# A minibinder against integration host factor subunit beta

The starting design is a 74-residue minibinder that meets its target with two strands and a helix. The target is the beta subunit of integration host factor, a bacterial DNA-bending protein.

Target sequence: MNLRKEDIVRDIASETGLSMVETKAVVNAFMSKIIEGIRTGKRIELRGFGVFTSRMRKERVARNPKTGKKLNVPACMVPVFKPSKTLRKTVGSKH

Starting binder: DDEEEMVFVADVIEIDGGYELELEIKTKSPKIKKEAEEMFEEVEEMAEKGEDLYEILLETIFAMFLLGFLALNQ

Predicted complex (target, then binder):
């Protein structure tokens, strides 16, 4: 699959009647809100699609894969995405 | 109910001259794992070239969105 952001933006603009400029701004703002939520430790739940959350990665020592040198990797919040199975269940699957 | 959990974690690590992208892909589907690795190859190239960190993060989140569509339709 080779979807690009520009293709999605163009499709959305065409379907909604918004300009490319307006559509790109909304899409970028949406992505920025997800990034902001991850950086602040929030959980962003998109019902029917999945959940963006964060995991604290503790400070550690790792190796630079290019040089083999040890490097200190500081503690940080890293993005975690957990896709939902809801699309496969949207047609009132069996109970 | 034993629902299979699928988890994607992407860690952007500052290194000399750029960034290193470390991926954790938890799935029982070899197809999804391969697709995830392929989707992140471009992001890994951006990181190695030392492109802007925020742009690398945006592309990372976008790749995760695309994986969501793939996972839900498989």
């Amino acid at each position: 699959m080779n979807l690009r952001k520009e293709d999605i933006v163009r499709d959305i603009a065409s379907e909604t009647g918004l300009s490319m400029v307006e559509t790109k701004a909304v899409v970028n703002a949406f992505m920025s809100k997800i990034i902001e939520g991850i950086r602040t430790g929030k959980r962003i739940e998109l019902r029917g699609f999945g959940v963006f959350t964060s995991r604290m990665r503790k400070e550690r020592v790792a190796r630079n894969p290019k040089t083999g040198k040890k490097l200190n990797v500081p503690a940080c919040m890293v993005p975690v995405f957990k896709p939902s199975k809801t699309l496969r269940k949207t047609v009132g699957s069996k109970h | 109910d034993d629902e299979e959990e699928m988890v994607f974690v992407a860690d952007v690590i500052e290194i000399d001259g750029g960034y290193e992208l470390e991926l954790e892909i938890k799935t029982k589907s070899p197809k999804i794992k391969k697709e995830a690795e392929e989707m992140f190859e471009e992001v890994e190239e951006m990181a190695e070239k030392g492109e802007d960190l925020y742009e690398i993060l945006l592309e990372t989140i976008f790749a995760m969105f695309l994986l969501g569509f793939l996972a839900l339709n498989q």

The binder's first strand runs along the target's strand, with backbone hydrogen bonds from binder F8 and A10 to target F81 and P79. Nearby, binder D11, E22 and E24 pair with target R57, R60 and R55, respectively. The binder's second helix lays I61, F62, M64 and F65 against a hydrophobic surface that includes target I8, M31, I34, F49 and F52.

All structures and effects on binding here are computational predictions, and none is measured. Changes are always to the binder, and each variant is compared with the baseline, the best design up to that point.

## Helix 2 and its flanks

When E5W, M39K and I61F are modeled together, the complex is strongly destabilized. No reliable binding mode emerges, so only the old contacts can guide us. Binder E5 has a salt bridge with target K82, I61 sits against target I34, I35 and F52, and M39 has no steady partner. The lost charge or crowding by the phenyl ring could be responsible.

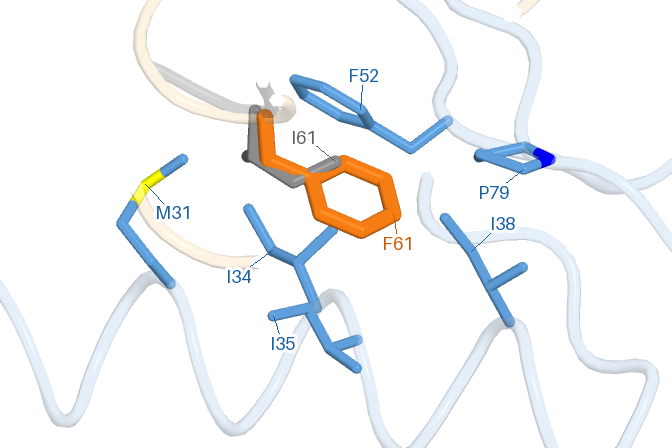
I61F is shown with target M31, I34, I35 and F52, with the old side chain gray, the new one orange and target residues blue. Here and below, any dashes link polar atoms that lie close in one sampled model; the text counts only contacts that most of the models share.

With F8M, E24K and I61A, the complex is predicted to form far less readily, and again the binder cannot be placed with confidence. Alanine would leave a gap at position 61, methionine removes a ring from target F81 and P83, and lysine puts a positive charge where E24 pairs with target R55. Any of these might suffice.

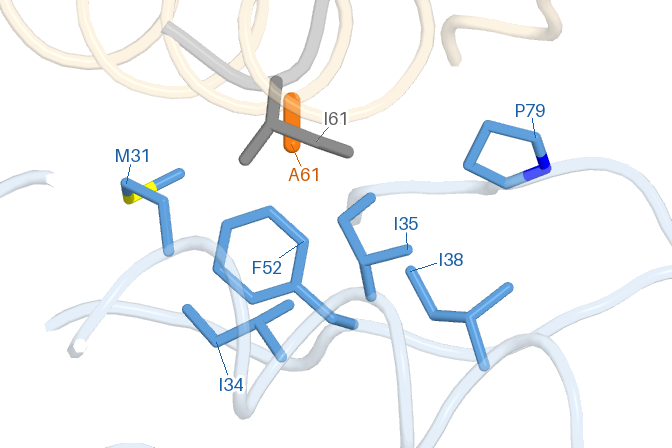
I61A is shown with target M31, I34, I35 and F52.

Swapped into the baseline, M6E, L57D and A71Q severely impair predicted binding, leaving no dependable structure. Originally, binder M6 rests on target P83, L57 grazes target I35 and R39, and A71 grazes target P83 and R88. All become polar, and the cost may lie in drawing water-loving groups into a partly nonpolar rim.

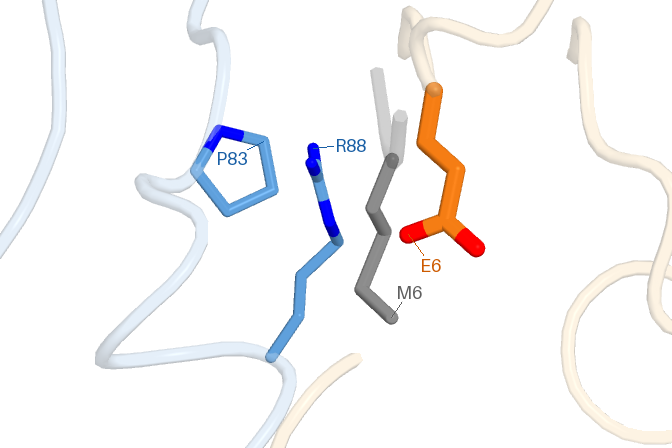
M6E is shown with target P83 and R88.

Modeling E3L, E20H and L57M stabilizes the complex. The binder's new L3 finds target T90, H20 keeps the glutamate's contact with target P65, and M57 settles against target I35 and P79, making fuller contact than leucine. The added nonpolar contact plausibly outweighs a lost hydrogen bond between binder E48 and target K66. All three changes enter the baseline.

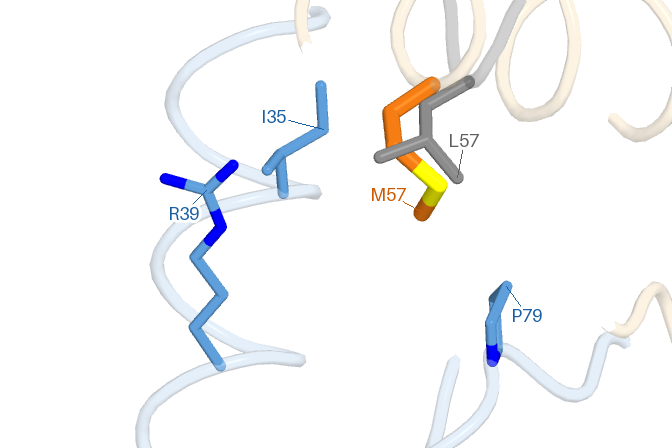
L57M is shown with target I35, R39 and P79.

## The aromatic surface around target F49 and F52

Upon M64R, G68A and A71Q, the modeled complex forms much less readily and has no trustworthy arrangement. Binder M64 lies among target F52, P79 and F81, an unlikely home for a charge. G68 skims target F49 and F81, where even a methyl group may crowd, and A71 touches target P83. A71Q has now appeared in two losses, though never alone.

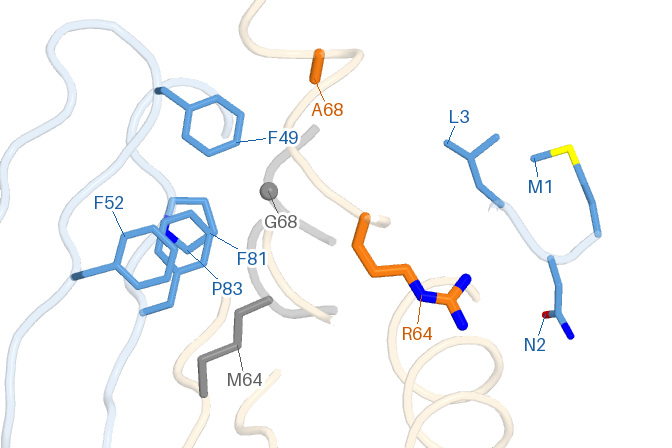
M64R and G68A, laid onto the earlier design's pose, are shown with target F49, F52, F81 and P83.

Introducing L3H, L58Y and F65W impairs predicted binding. Binder H3 loses target T90, while Y58 keeps target M31 and I35 and adds hydrogen bonds to target K5 and N28. W65 gains target I8 and M31 but gives up L46, and its neighbors shift: binder F62 leaves target I8, and M64 leaves target F52. The indole may be too bulky, disturbing more than the new bonds repay.

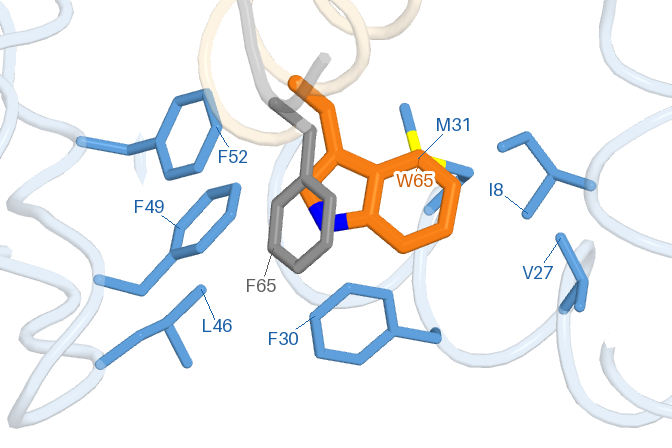
F65W is shown with target I8, F30, M31, L46, F49 and F52.

When G18Q, L53E, M64Y and A71V are modeled, the complex is stabilized. Binder Y64 keeps the methionine's partners, adds target V80 and hydrogen-bonds to the backbone of target P79. V71 extends beyond target P83 to L87. Q18 has no steady contact, and E53 only brushes target R39. Elsewhere, binder D16 gains a hydrogen bond to target N64, and E59 loses a salt bridge with target K5. Better filling at 64 and 71 is the likeliest explanation, and all four changes carry forward.

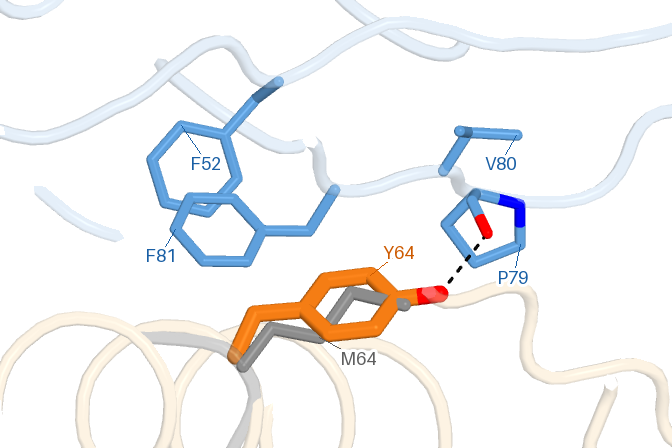
M64Y is shown with target F52, P79, V80 and F81.

With E22M, E53Q, Y64N and G68S, the complex is expected to form far less readily, and its geometry becomes uncertain. Binder E22 loses the charge that pairs with target R60, as does E53 near target R39. Asparagine cannot cover the surface that Y64 does, and serine adds a hydroxyl beside target F49 and F81. I suspect the polar groups at 64 and 68, but neither is isolated.

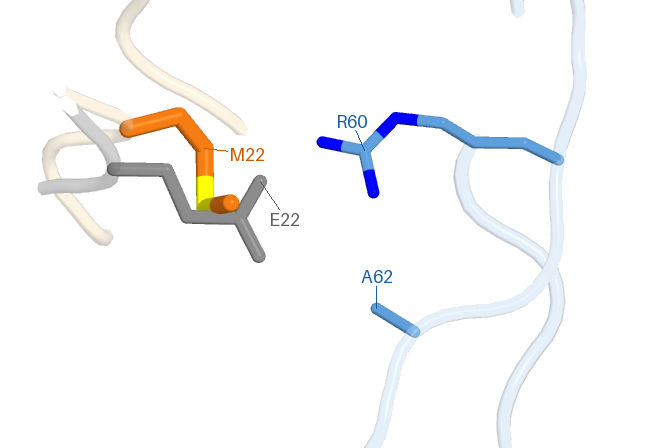
E22M, laid onto the earlier design's pose, is shown with target R60 and A62.

## The basic arm and the edges of the site

Placed in the baseline, V9L, E22Q and F69I weaken predicted binding. Binder L9 adds target V78 to its contacts with R55 and V80, but Q22 gives up the salt bridge with target R60, and I69 hardly reaches target F49. Binder E24 also switches from target R55 to R57. Thinner coverage of F49 and the rearranged charges could both contribute.

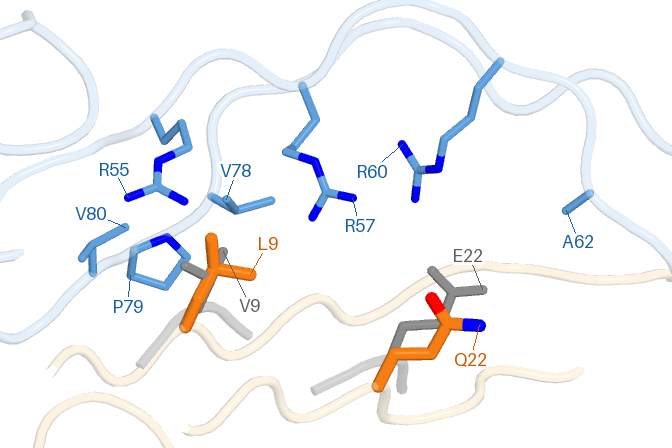
V9L and E22Q are shown with target R55, R57, R60, V78 and V80.

When E14H, D16Q, E35R and L72M are modeled, the complex is essentially unaffected, and the baseline stays. Binder H14 makes no steady contact, and Q16 trades a hydrogen bond to target N64 for contact with target L71. R35 reaches the backbone of target M1, while M72 keeps target F49 and adds R88. These peripheral contacts seem to offer little net gain.

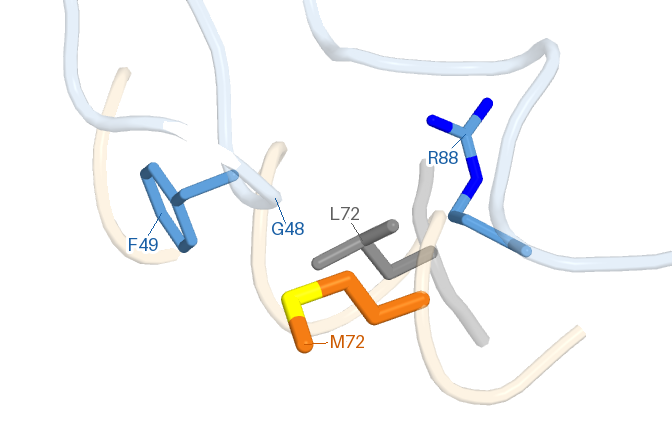
L72M is shown with target G48, F49 and R88.

Upon D16L, E35R and I61R, the predicted complex forms far less readily, with no convincing placement of the binder. The previous variant tolerates both E35R and loss of the D16 hydrogen bond. That points toward I61R, which would push a long, charged side chain among target M31, I34, I35 and F52.

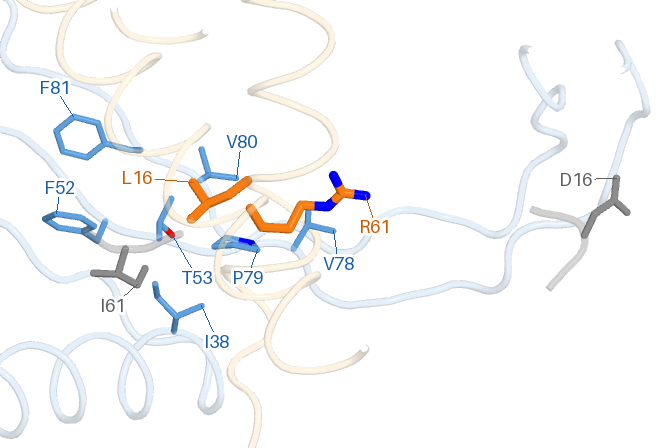
I61R and D16L, laid onto the earlier design's pose, are shown with target I38, F52, P79 and F81.

Substituting D1E, E24A and E53I sharply impairs predicted binding, and no reliable complex remains. Binder D1 has no steady partner, and E53 is marginal, replacing a leucine that earlier baselines accommodate. E24A, which removes the salt bridge with target R55, is therefore the leading suspect. That fits the earlier loss with E24K without proving the case.

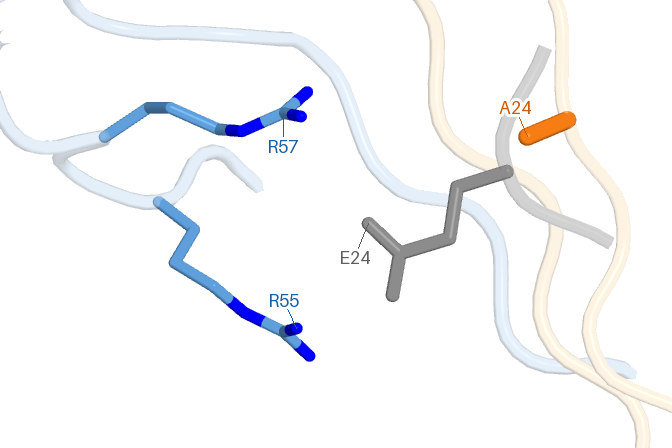
E24A is shown with target R55 and R57.

## The helical face around target M31 and I35

Modeling Y54R, L58V and I61S strongly destabilizes the complex, leaving its structure undefined. In the baseline all three binder residues touch target I35, and Y54 also hydrogen-bonds to target S32. Arginine might be repelled by target R39, valine shortens the reach toward target M31, and serine would leave the hydrophobic space at 61 underfilled. Every replacement of I61 has accompanied a large loss.

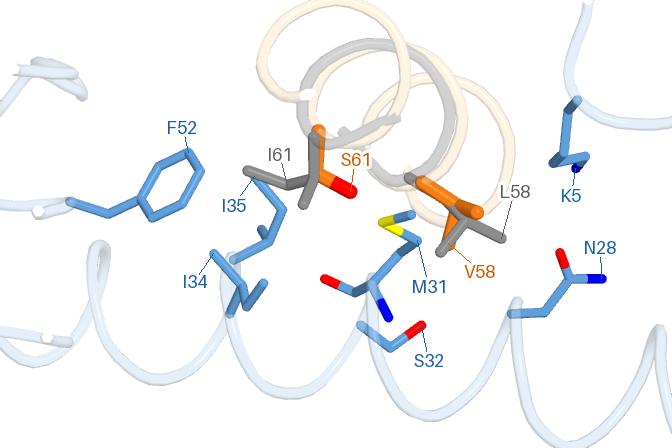
I61S and L58V are shown with target M31, I34, I35 and F52.

With I13K, I15L and F65L, the complex is predicted to form about as readily, so the baseline is kept. Binder K13 leaves target V73 and sits near the like charge of target R60, while L15 holds target L71 but not N64. L65 loses target I34 and L46 yet retains F30, M31, F49 and F52. Position 65 apparently needs a hydrophobe that fits, not necessarily a ring.

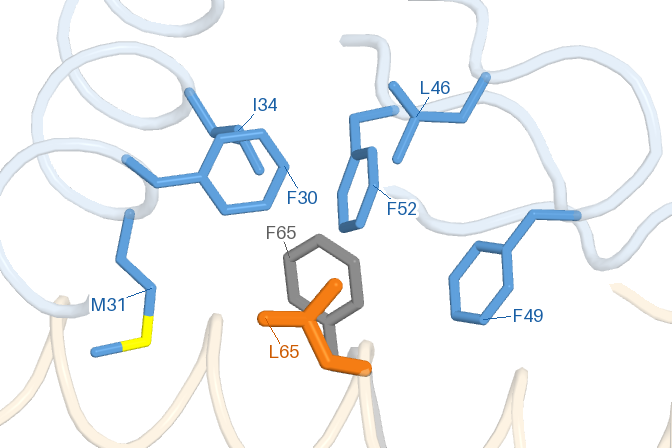
F65L is shown with target F30, M31, I34, L46, F49 and F52.

Swapped in together, E38R, Y54E and Y64F leave predicted binding much the same and are not kept. Binder position 38 still has no steady partner. E54 exchanges the tyrosine's contacts with target S32 and I35 for a salt bridge with target R39. F64 loses the hydrogen bond and target V80 but stays on F52, P79 and F81, suggesting that the ring matters more than the hydroxyl.

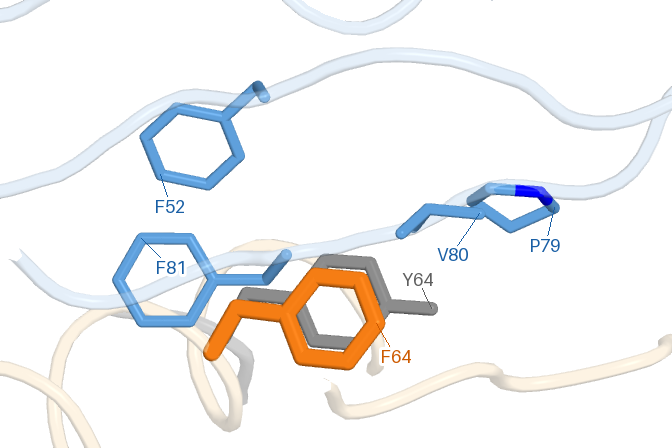
Y64F is shown with target F52, P79, V80 and F81.

When L58F, Y64F, F69Y and L72M are modeled, the complex is little affected, and the baseline stands. Binder F58 adds target K5, F64 keeps the tyrosine's nonpolar contacts, M72 adds target L87, and Y69 draws back from target F49. Meanwhile, binder I61 shifts from target I35 to I38, and F8 gains contact with target F81. Small gains and losses may cancel.

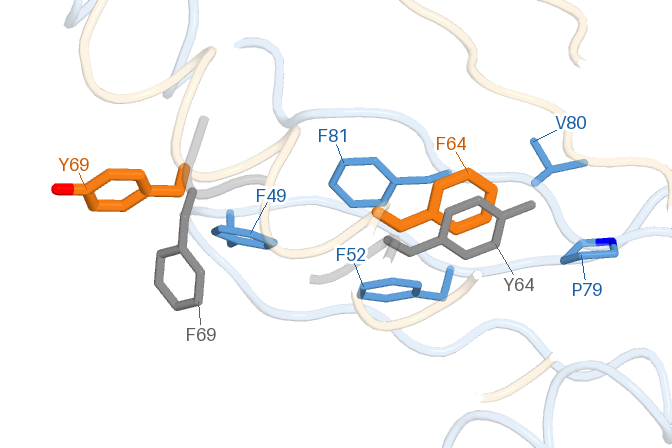
Y64F and F69Y are shown with target F49, F52, P79, V80 and F81.

## The strand contacts and the target's first helix

Upon I15L, E22H and Y64F, the modeled complex forms about as readily, again leaving the baseline in place. Binder L15 touches target L71 but not N64, and F64 keeps its nonpolar partners. H22 loses the salt bridge with target R60 at no evident cost, so that loss alone probably does not explain the poorer variants containing E22M or E22Q.

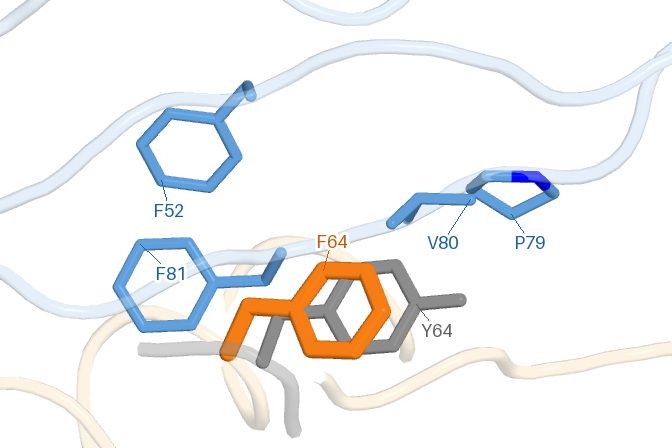
Y64F is shown with target F52, P79, V80 and F81.

Brought into the baseline, V7E, I15L and L58E boost predicted binding. Binder E7 keeps target K82, adds V80 and forms a salt bridge with R55. E58 trades target M31 for a salt bridge with K5 while staying against I35. L15 retains the isoleucine's partners, target N64 and L71. Binder D16 loses its hydrogen bond to target N64, and I61 leaves target I35. Since I15L also appears in two neutral variants, the new acids are the likelier source of the gain. All three changes are kept.

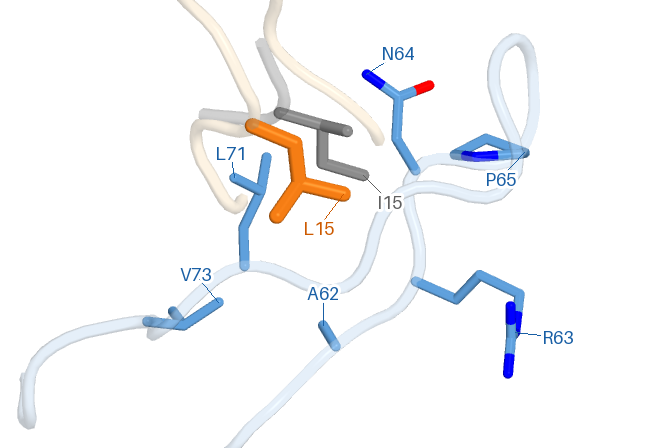
I15L is shown with target N64, P65, L71 and V73.

When D11N, F62L and V71A are modeled, the complex is strongly destabilized. Binder N11 keeps target V78 but loses the salt bridges with R57 and R60, and A10 loses its backbone hydrogen bond to target P79. L62 holds target K5 and gains M31 but lets go of L3, R4 and I8. A71 still touches target P83, and earlier baselines carry alanine there, so the damage more probably comes from positions 11 and 62.

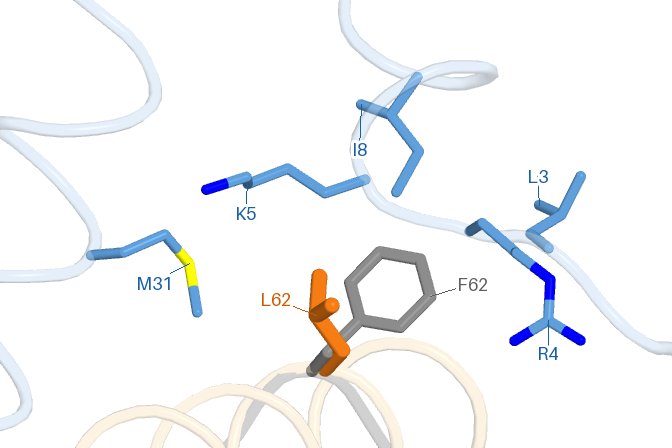
F62L is shown with target L3, R4, K5, I8 and M31.

## What this target wants

The best design combines E3L, V7E, I15L, G18Q, E20H, L53E, L57M, L58E, M64Y and A71V. Its predicted binding is far better than that of the starting design, and its interface is modeled with confidence.

Final binder: DDLEEMEFVADVIELDGQYHLELEIKTKSPKIKKEAEEMFEEVEEMAEKGEDEYEIMEETIFAYFLLGFLVLNQ

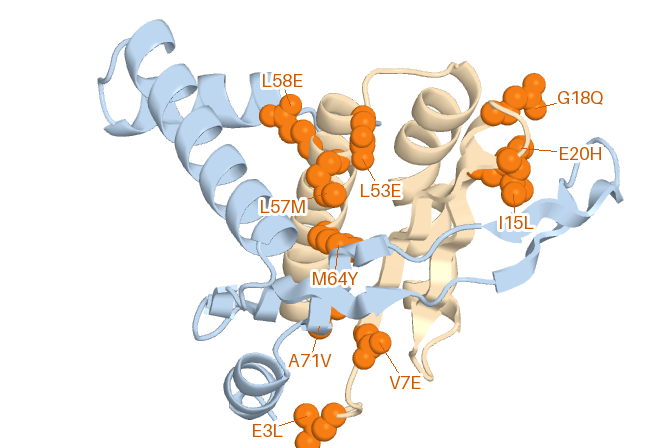
The final complex is shown with the target pale blue, the binder pale orange and side chains that differ from the start as orange spheres.

The predictions favor a closely fitted hydrophobic face on the binder's second helix. That means isoleucine at 61, phenylalanine at 62 against the target's N-terminal region, tyrosine or phenylalanine at 64, and phenylalanine or leucine at 65. Methionine at 57 and valine at 71 appear to suit the margins.

They also favor preserving the backbone pairing through binder positions 8 and 10, and meeting the target's basic residues with acids: E7 for target R55, D11 for R57 and R60, and E58 for K5. Binder E24 seems worth keeping, although it has no steady contact in the final model, whereas E22 looks dispensable.

The changes to avoid, judging by the predictions, are polar or charged replacements for the hydrophobic residues at 61 and 64, shrinking or enlarging I61, tryptophan at 65, replacing G68, and removing the acid at 11 or 24. Because every variant combines several changes, these preferences remain inferences, firmest where a pattern recurs.